Client: The target is UPF0342 protein GX348_00890, from Negativicutes.

Target sequence: MNIYDKAHELAKALKSSDEYRSFLVAKQAIDNDEQAKKMVKDFILKQMEIEYEIMSGKPEDKAKSEQIQQMYDLIAYNAKARDFLQAHMRFQRIMADVYKIIGESVAEGLDLFAKE

Starting minibinder: NEIDDNDPSSEGLFRRYRYYRLLLIAVEAVLAVVRAAPYGVSLDTVDEAISKLEPIKRALDSPSADRFINFLLDILRLVRASQ

Folding the sequences together gives this model.
């Protein structure tokens, strides 16, 4: 058994997970609803703008944070848009958790400056 | 502070969305460098990825995220040293 066989098994588990399948279903639901699609697109584009500013080291703009909060509040009243963002967030959480599990498992070996 | 996965408020949901987005952005930046490394990656490209992770770490403001981001930075430093 090799590490690549395990990686393929993990990829298969992710593709068959409730989180991924729910995300695909939610994506299909907004693909045919222009109002929901626009609400989600506008929110995602604004979120990407904020992410880019963070990566550039800019301080957080409170007015912009309030704007995106208001956009999310409106999304909460549109079932398809709300379901999409929630499903997207849950899938992103699973992906982040997988990366953390992998990274923390080998982090000890990277510590070349252990005490004593 | 740490993320509360059970906060049902709009602010709580937005914070969780942003938190997981930033973690995955950091991972994707490192993966891009790691995938390129066997074929040659410039020091400028590695240093650019390092420069993105530090602001992300500050924005996450989380002890558990700090540990994970530091691990990702260690990967980038190993790639840098191998050039």
């Amino acid at each position: 058994m090799n590490i690549y066989d395990k990686a393929h098994e993990l990829a298969k588990a992710l593709k068959s997970s409730d989180e991924y399948r729910s995300f695909l279903v939610a994506k299909q639901a907004i693909d045919n609803d222009e109002q929901a699609k626009k609400m989600v697109k506008d929110f995602i584009l604004k979120q990407m703008e904020i992410e880019y500013e963070i990566m550039s080291g800019k301080p957080e703009d409170k007015a912009k944070s309030e704007q995106i909060q208001q956009m999310y509040d409106l999304i909460a009243y549109n079932a398809k848009a709300r379901d999409f963002l929630q499903a997207h967030m849950r899938f992103q959480r699973i992906m982040a958790d997988v990366y953390k599990i992998i990274g923390e498992s080998v982090a000890e070996g990277l510590d070349l400056f252990a005490k004593e | 502070n740490e993320i509360d996965d059970n906060d049902p408020s709009s602010e709580g949901l937005f914070r969780r969305y942003r938190y997981y987005r930033l973690l995955l952005i950091a991972v994707e930046a490192v993966l891009a460098v790691v995938r390129a490394a066997p074929y040659g990656v410039s020091l400028d490209t590695v240093d650019e990825a390092i420069s993105k992770l530090e602001p992300i770490k500050r924005a996450l403001d989380s002890p558990s995220a700090d540990r994970f981001i530091n691990f990702l930075l260690d990967i980038l430093r190993l790639v840098r040293a191998s050039q």

Consultant: All structures and binding effects here come from computational prediction, not laboratory measurement.

Client: What does L24F do in the binder's first helix?

Consultant: It ranks level with the start. Leucine nestles against target Q92, M95, A96 and Y99, whereas phenylalanine only grazes Q92. The contacts don't explain why that loss is tolerated. The start remains the current lead.

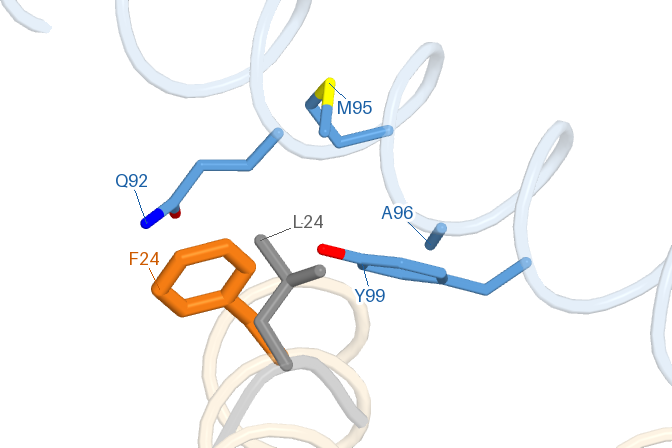
L24F beside target Q92, M95, A96 and Y99, with the old side chain gray, the new one orange and target residues blue. The close-ups each come from a single predicted structure, whose polar contacts are dashed; some don't hold up in repeat predictions, and the text doesn't count them.

Client: And R18Y, on the same helix?

Consultant: The ranking holds steady, so R18 stays. Its salt bridge to target E60 becomes a hydrogen bond, and the ring rests on target I54, possibly an even trade.

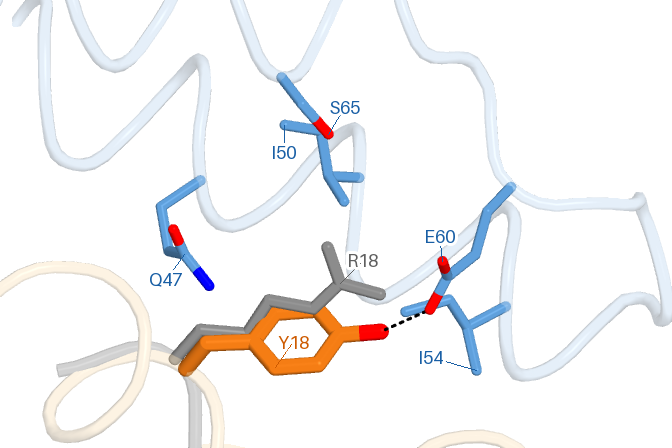
R18Y with target I54 and E60.

Client: What about tyrosine earlier in that helix, S10Y?

Consultant: This mutant ties with the current lead and is set aside. Both side chains touch target Y72 and hydrogen-bond to target D73. Tyrosine also reaches target Q69, but binder R16 and Y20 lose contact with target M89.

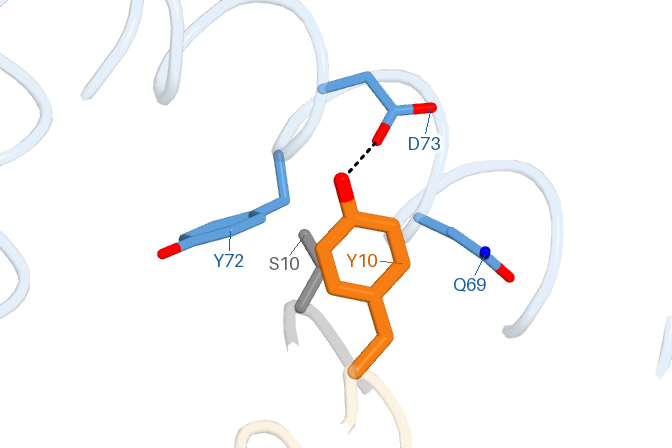
S10Y with target Q69, Y72 and D73.

Client: How does L13F fare, one turn along?

Consultant: It ranks higher and becomes the current lead. Leucine meets only Y72 on the target, while phenylalanine extends to L85, Q86 and M89 as well. The larger ring probably covers this mostly nonpolar patch more fully.

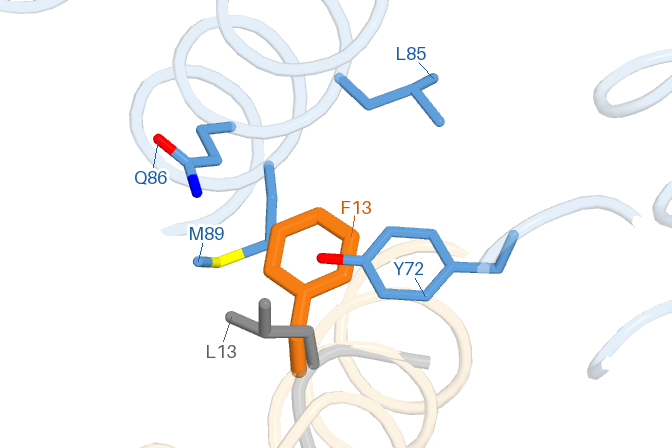
L13F with target Y72, L85, Q86 and M89.

Client: What happens with F71Y in the binder's third helix?

Consultant: Predicted binding is essentially unchanged, and F71 stays. Either ring lies across target G103, V106, A107 and L110, whose side chains offer the added hydroxyl no hydrogen-bonding partner.

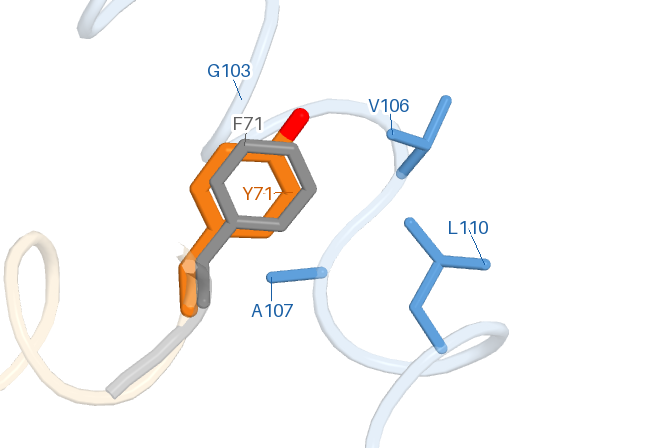
F71Y with target G103, V106, A107 and L110.

Client: And A29I, back in the first helix?

Consultant: It is superior by the score and joins L13F in the current lead. Alanine has no consistent target contact, and isoleucine just brushes target M55. A larger nonpolar group may suit that methionine, but so faint a contact doesn't fully explain the gain.

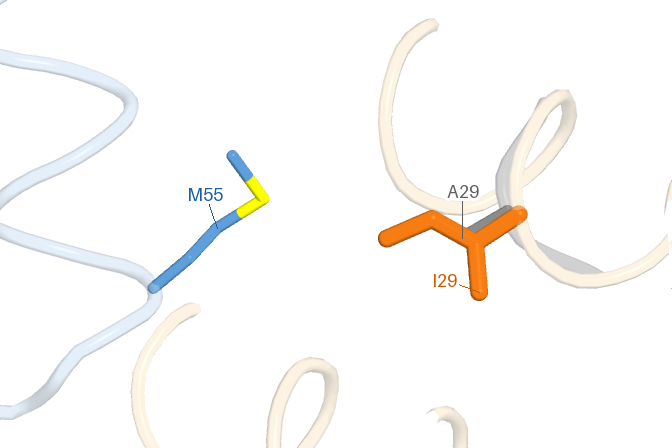
A29I with target M55.

Client: What does nearby V27I do?

Consultant: It leaves the ranking about where it was, so valine stays. Both residues lean on target Y99, and the extra carbon finds no new partner. Elsewhere, binder L31 gains contact with that tyrosine, while binder S10 loses its hydrogen bond to target D73.

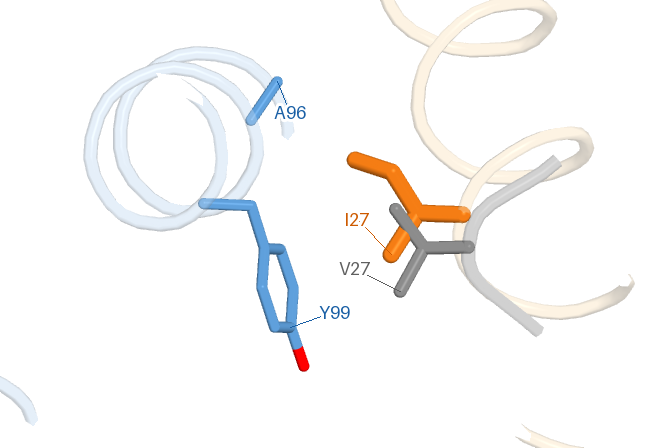
V27I with target A96 and Y99.

Client: How about F14I, also in the first helix?

Consultant: This change is predicted to strengthen binding and is carried forward. Phenylalanine touches target F43 and Q69; isoleucine keeps both and adds target I68 and Y72. Binder R18 also gains a hydrogen bond to target Q47 and contact with target I50. The compact, branched side chain may fit here more closely than a flat ring.

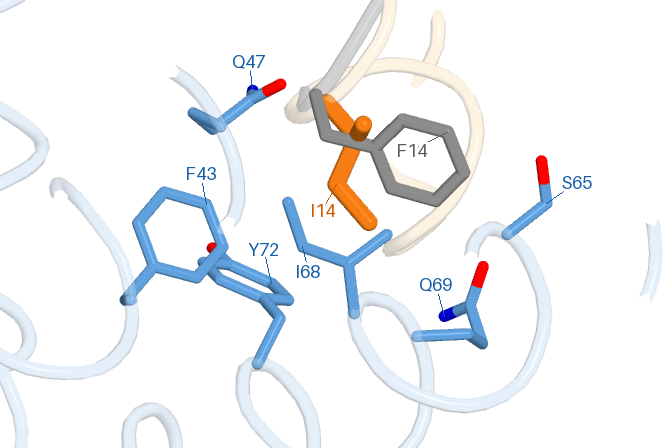
F14I with target F43, Q47, I68, Q69 and Y72.

Client: What about D5E, in the binder's opening loop?

Consultant: The mutant ranks alongside the current lead, which keeps D5. Either acid forms a salt bridge with target R93, so the extra length seems unimportant.

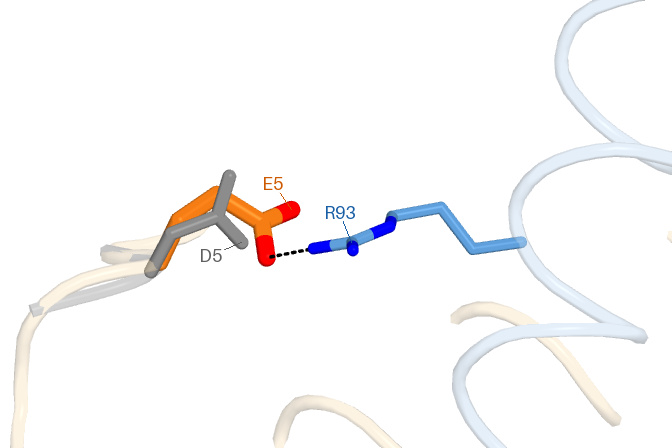
D5E with target R93.

Client: And R16V in the first helix?

Consultant: There is no clear difference by the score, and R16 remains. Arginine only skims target M89, while valine sits against it. That nonpolar pairing is chemically reasonable but apparently adds little.

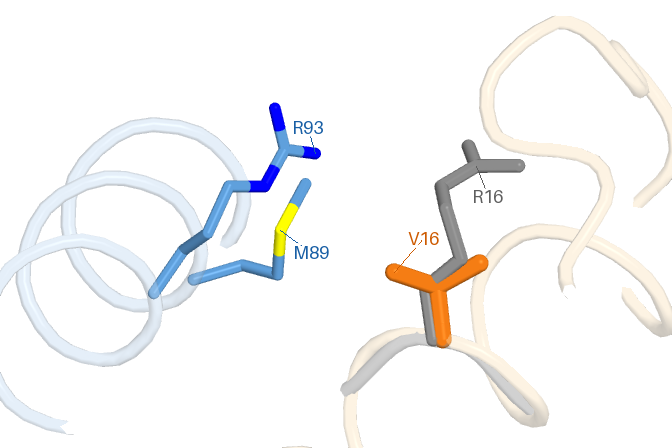
R16V with target M89 and R93.

Client: How does F68Q fare in the third helix?

Consultant: It ranks about equally and isn't adopted. Phenylalanine lies against target Y99 and K100, whereas glutamine retains only K100. Binder Y19 and L23 also lose their contacts with that lysine. The ring therefore appears dispensable.

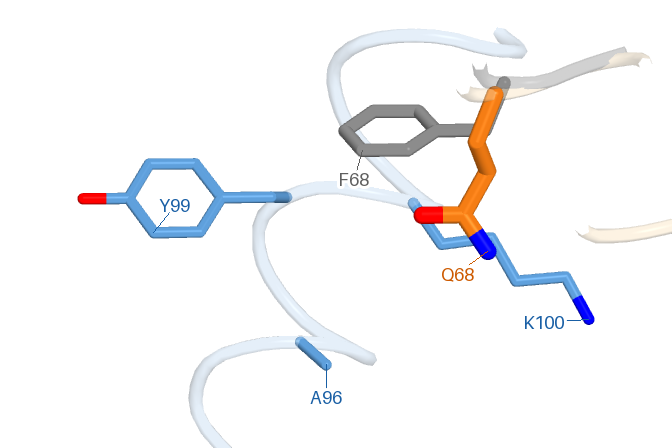
F68Q with target A96, Y99 and K100.

Client: What about L78Y, farther along that helix?

Consultant: It makes no real difference to the ranking, so leucine stays. L78 contacts target L110 and F113, while tyrosine scarcely reaches F113. This suggests that packing at this edge contributes little.

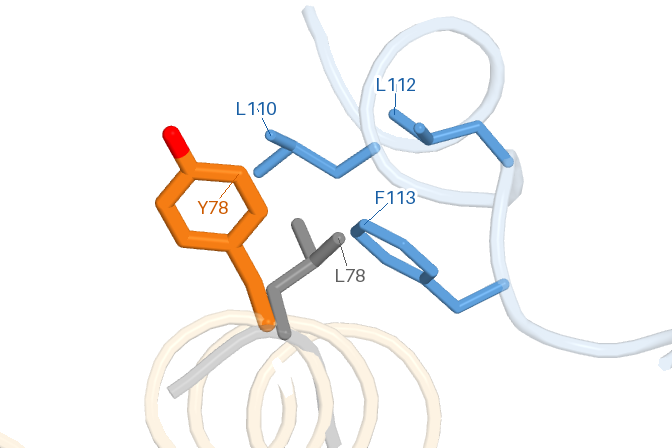
L78Y with target L110, L112 and F113.

Client: What does an acid do in that helix, with F68D?

Consultant: It ranks worse, and the current lead keeps F68. Aspartate forms a salt bridge with target K100 but gives up target Y99. Binder Y19 loses its hydrogen bond to the lysine, and binder R18 loses target Q47 and I50. Glutamine also gives up Y99 without penalty, so the missing ring alone is an unlikely cause. Aspartate's charge, shorter reach or poor helix-forming tendency may be responsible.

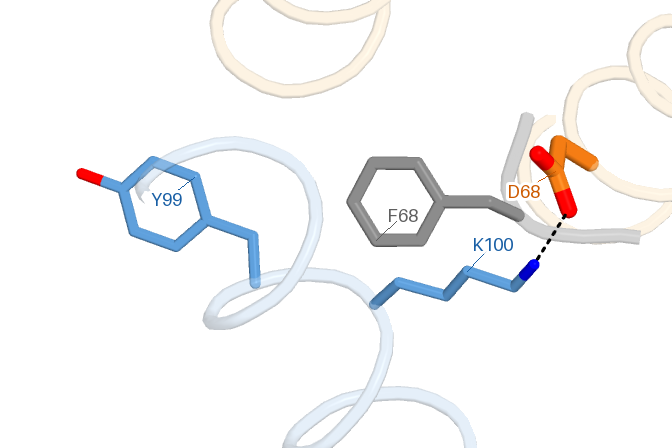
F68D with target Y99 and K100.

Client: And R77Y, on the same helix?

Consultant: The two designs rank alike, so R77 stays. Arginine touches target F113, and tyrosine extends to target A114 and K115 too. These lie at the end of the target chain, where extra contact may be worth little.

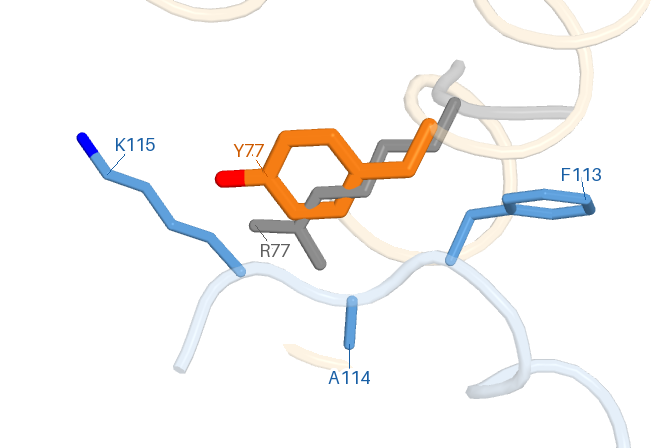
R77Y with target F113, A114 and K115.

Client: What happens with S10A in the first helix?

Consultant: Binding is predicted to stay much the same, and serine is retained. Alanine still meets target Y72 but cannot hydrogen-bond to target D73. With serine, tyrosine and alanine all tolerated, that bond looks optional.

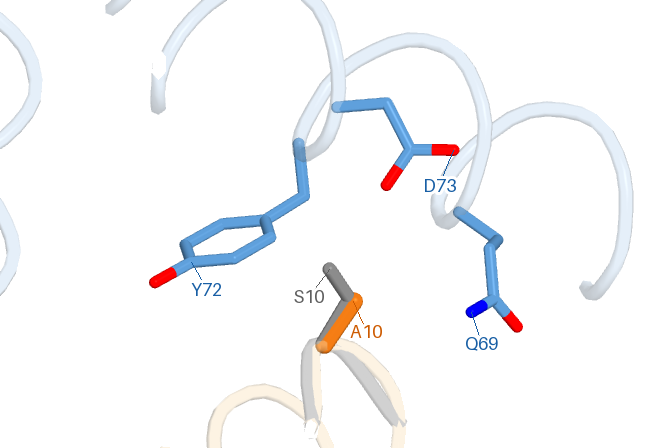
S10A with target Q69, Y72 and D73.

Client: How about P55N in the binder's second helix?

Consultant: This mutant ranks better and becomes the current lead. Asparagine preserves proline's contacts with target M55 and G57 and adds a hydrogen bond to the backbone of M55. Proline cannot donate such a bond, which plausibly explains the gain, though removing it may also ease the binder's helix.

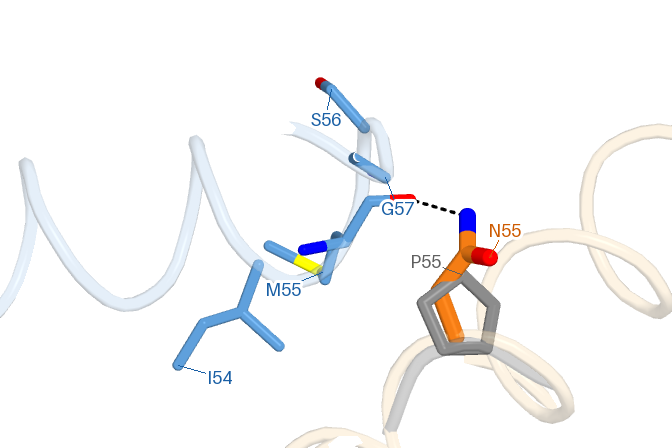
P55N with target I54, M55, S56 and G57.

Client: What does R18T do in the first helix?

Consultant: It draws level with the current lead and isn't kept. Threonine maintains the hydrogen bond to target Q47 but loses target I50, while binder R21 gains a hydrogen bond to target Q92. As with tyrosine earlier, a positive charge seems unnecessary here.

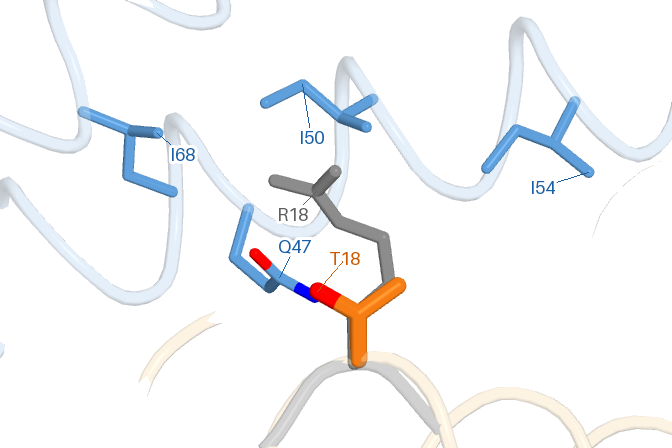
R18T with target Q47 and I50.

Client: And L24Y, in that same helix?

Consultant: It is predicted to weaken binding, so leucine stays. Tyrosine keeps target Q92 but loses target M95, A96 and Y99. Phenylalanine loses those too without dropping in rank, so the cost may come from placing a hydroxyl in a largely nonpolar site. The two changes are made on different leads, however, which could also matter.

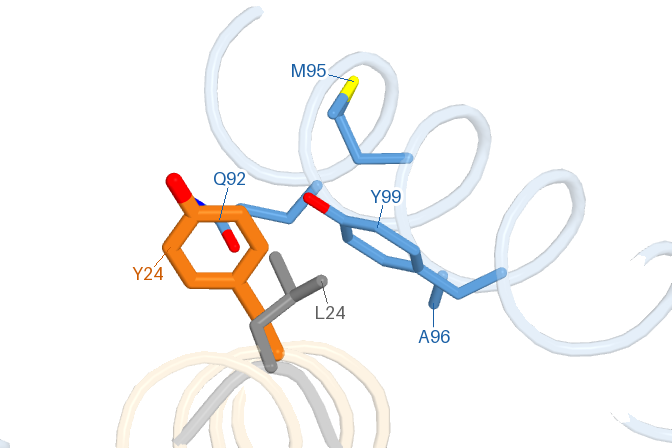
L24Y with target Q92, M95, A96 and Y99.

Client: Which design ranks best overall?

Consultant: The one carrying L13F, F14I, A29I and P55N. It ranks far higher than the start, and its interface is predicted with confidence.

Its sequence: NEIDDNDPSSEGFIRRYRYYRLLLIAVEIVLAVVRAAPYGVSLDTVDEAISKLENIKRALDSPSADRFINFLLDILRLVRASQ

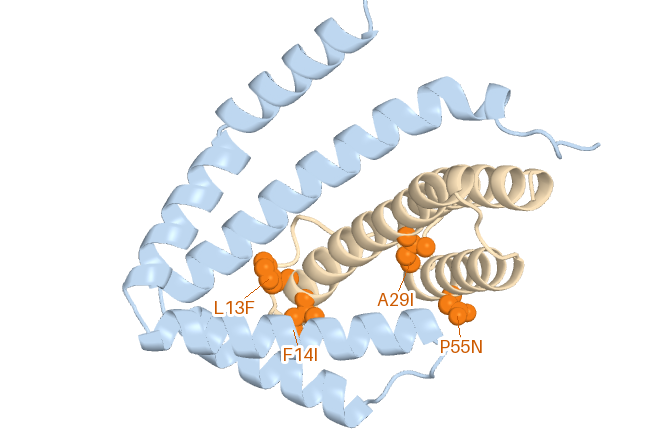
The whole final complex, with the target pale blue, the binder pale orange and side chains that differ from the start as orange spheres.

Client: So what does this target want from a binder?

Consultant: The predictions favor well-fitted nonpolar side chains along the binder's first helix. That means phenylalanine at 13 across target Y72, L85 and M89, isoleucine at 14 against target I68 and Y72, and isoleucine at 29 near target M55. Leucine at 24 makes the fullest contact around target M95, A96 and Y99. In the second helix, they favor asparagine at 55, bonding to the target backbone.

Binder Y17 and Y20 lie against target M89 and its neighbors, and binder R21 pairs with target E51, although no mutant tests their importance. Either ring tried at binder position 71 covers the target from G103 to L110, and either acid at binder position 5 pairs with target R93.

The predictions disfavor tyrosine at binder position 24 and aspartate at 68, despite the latter's salt bridge. They show no benefit from tyrosine at binder positions 10, 18, 77 or 78, even where it adds contacts.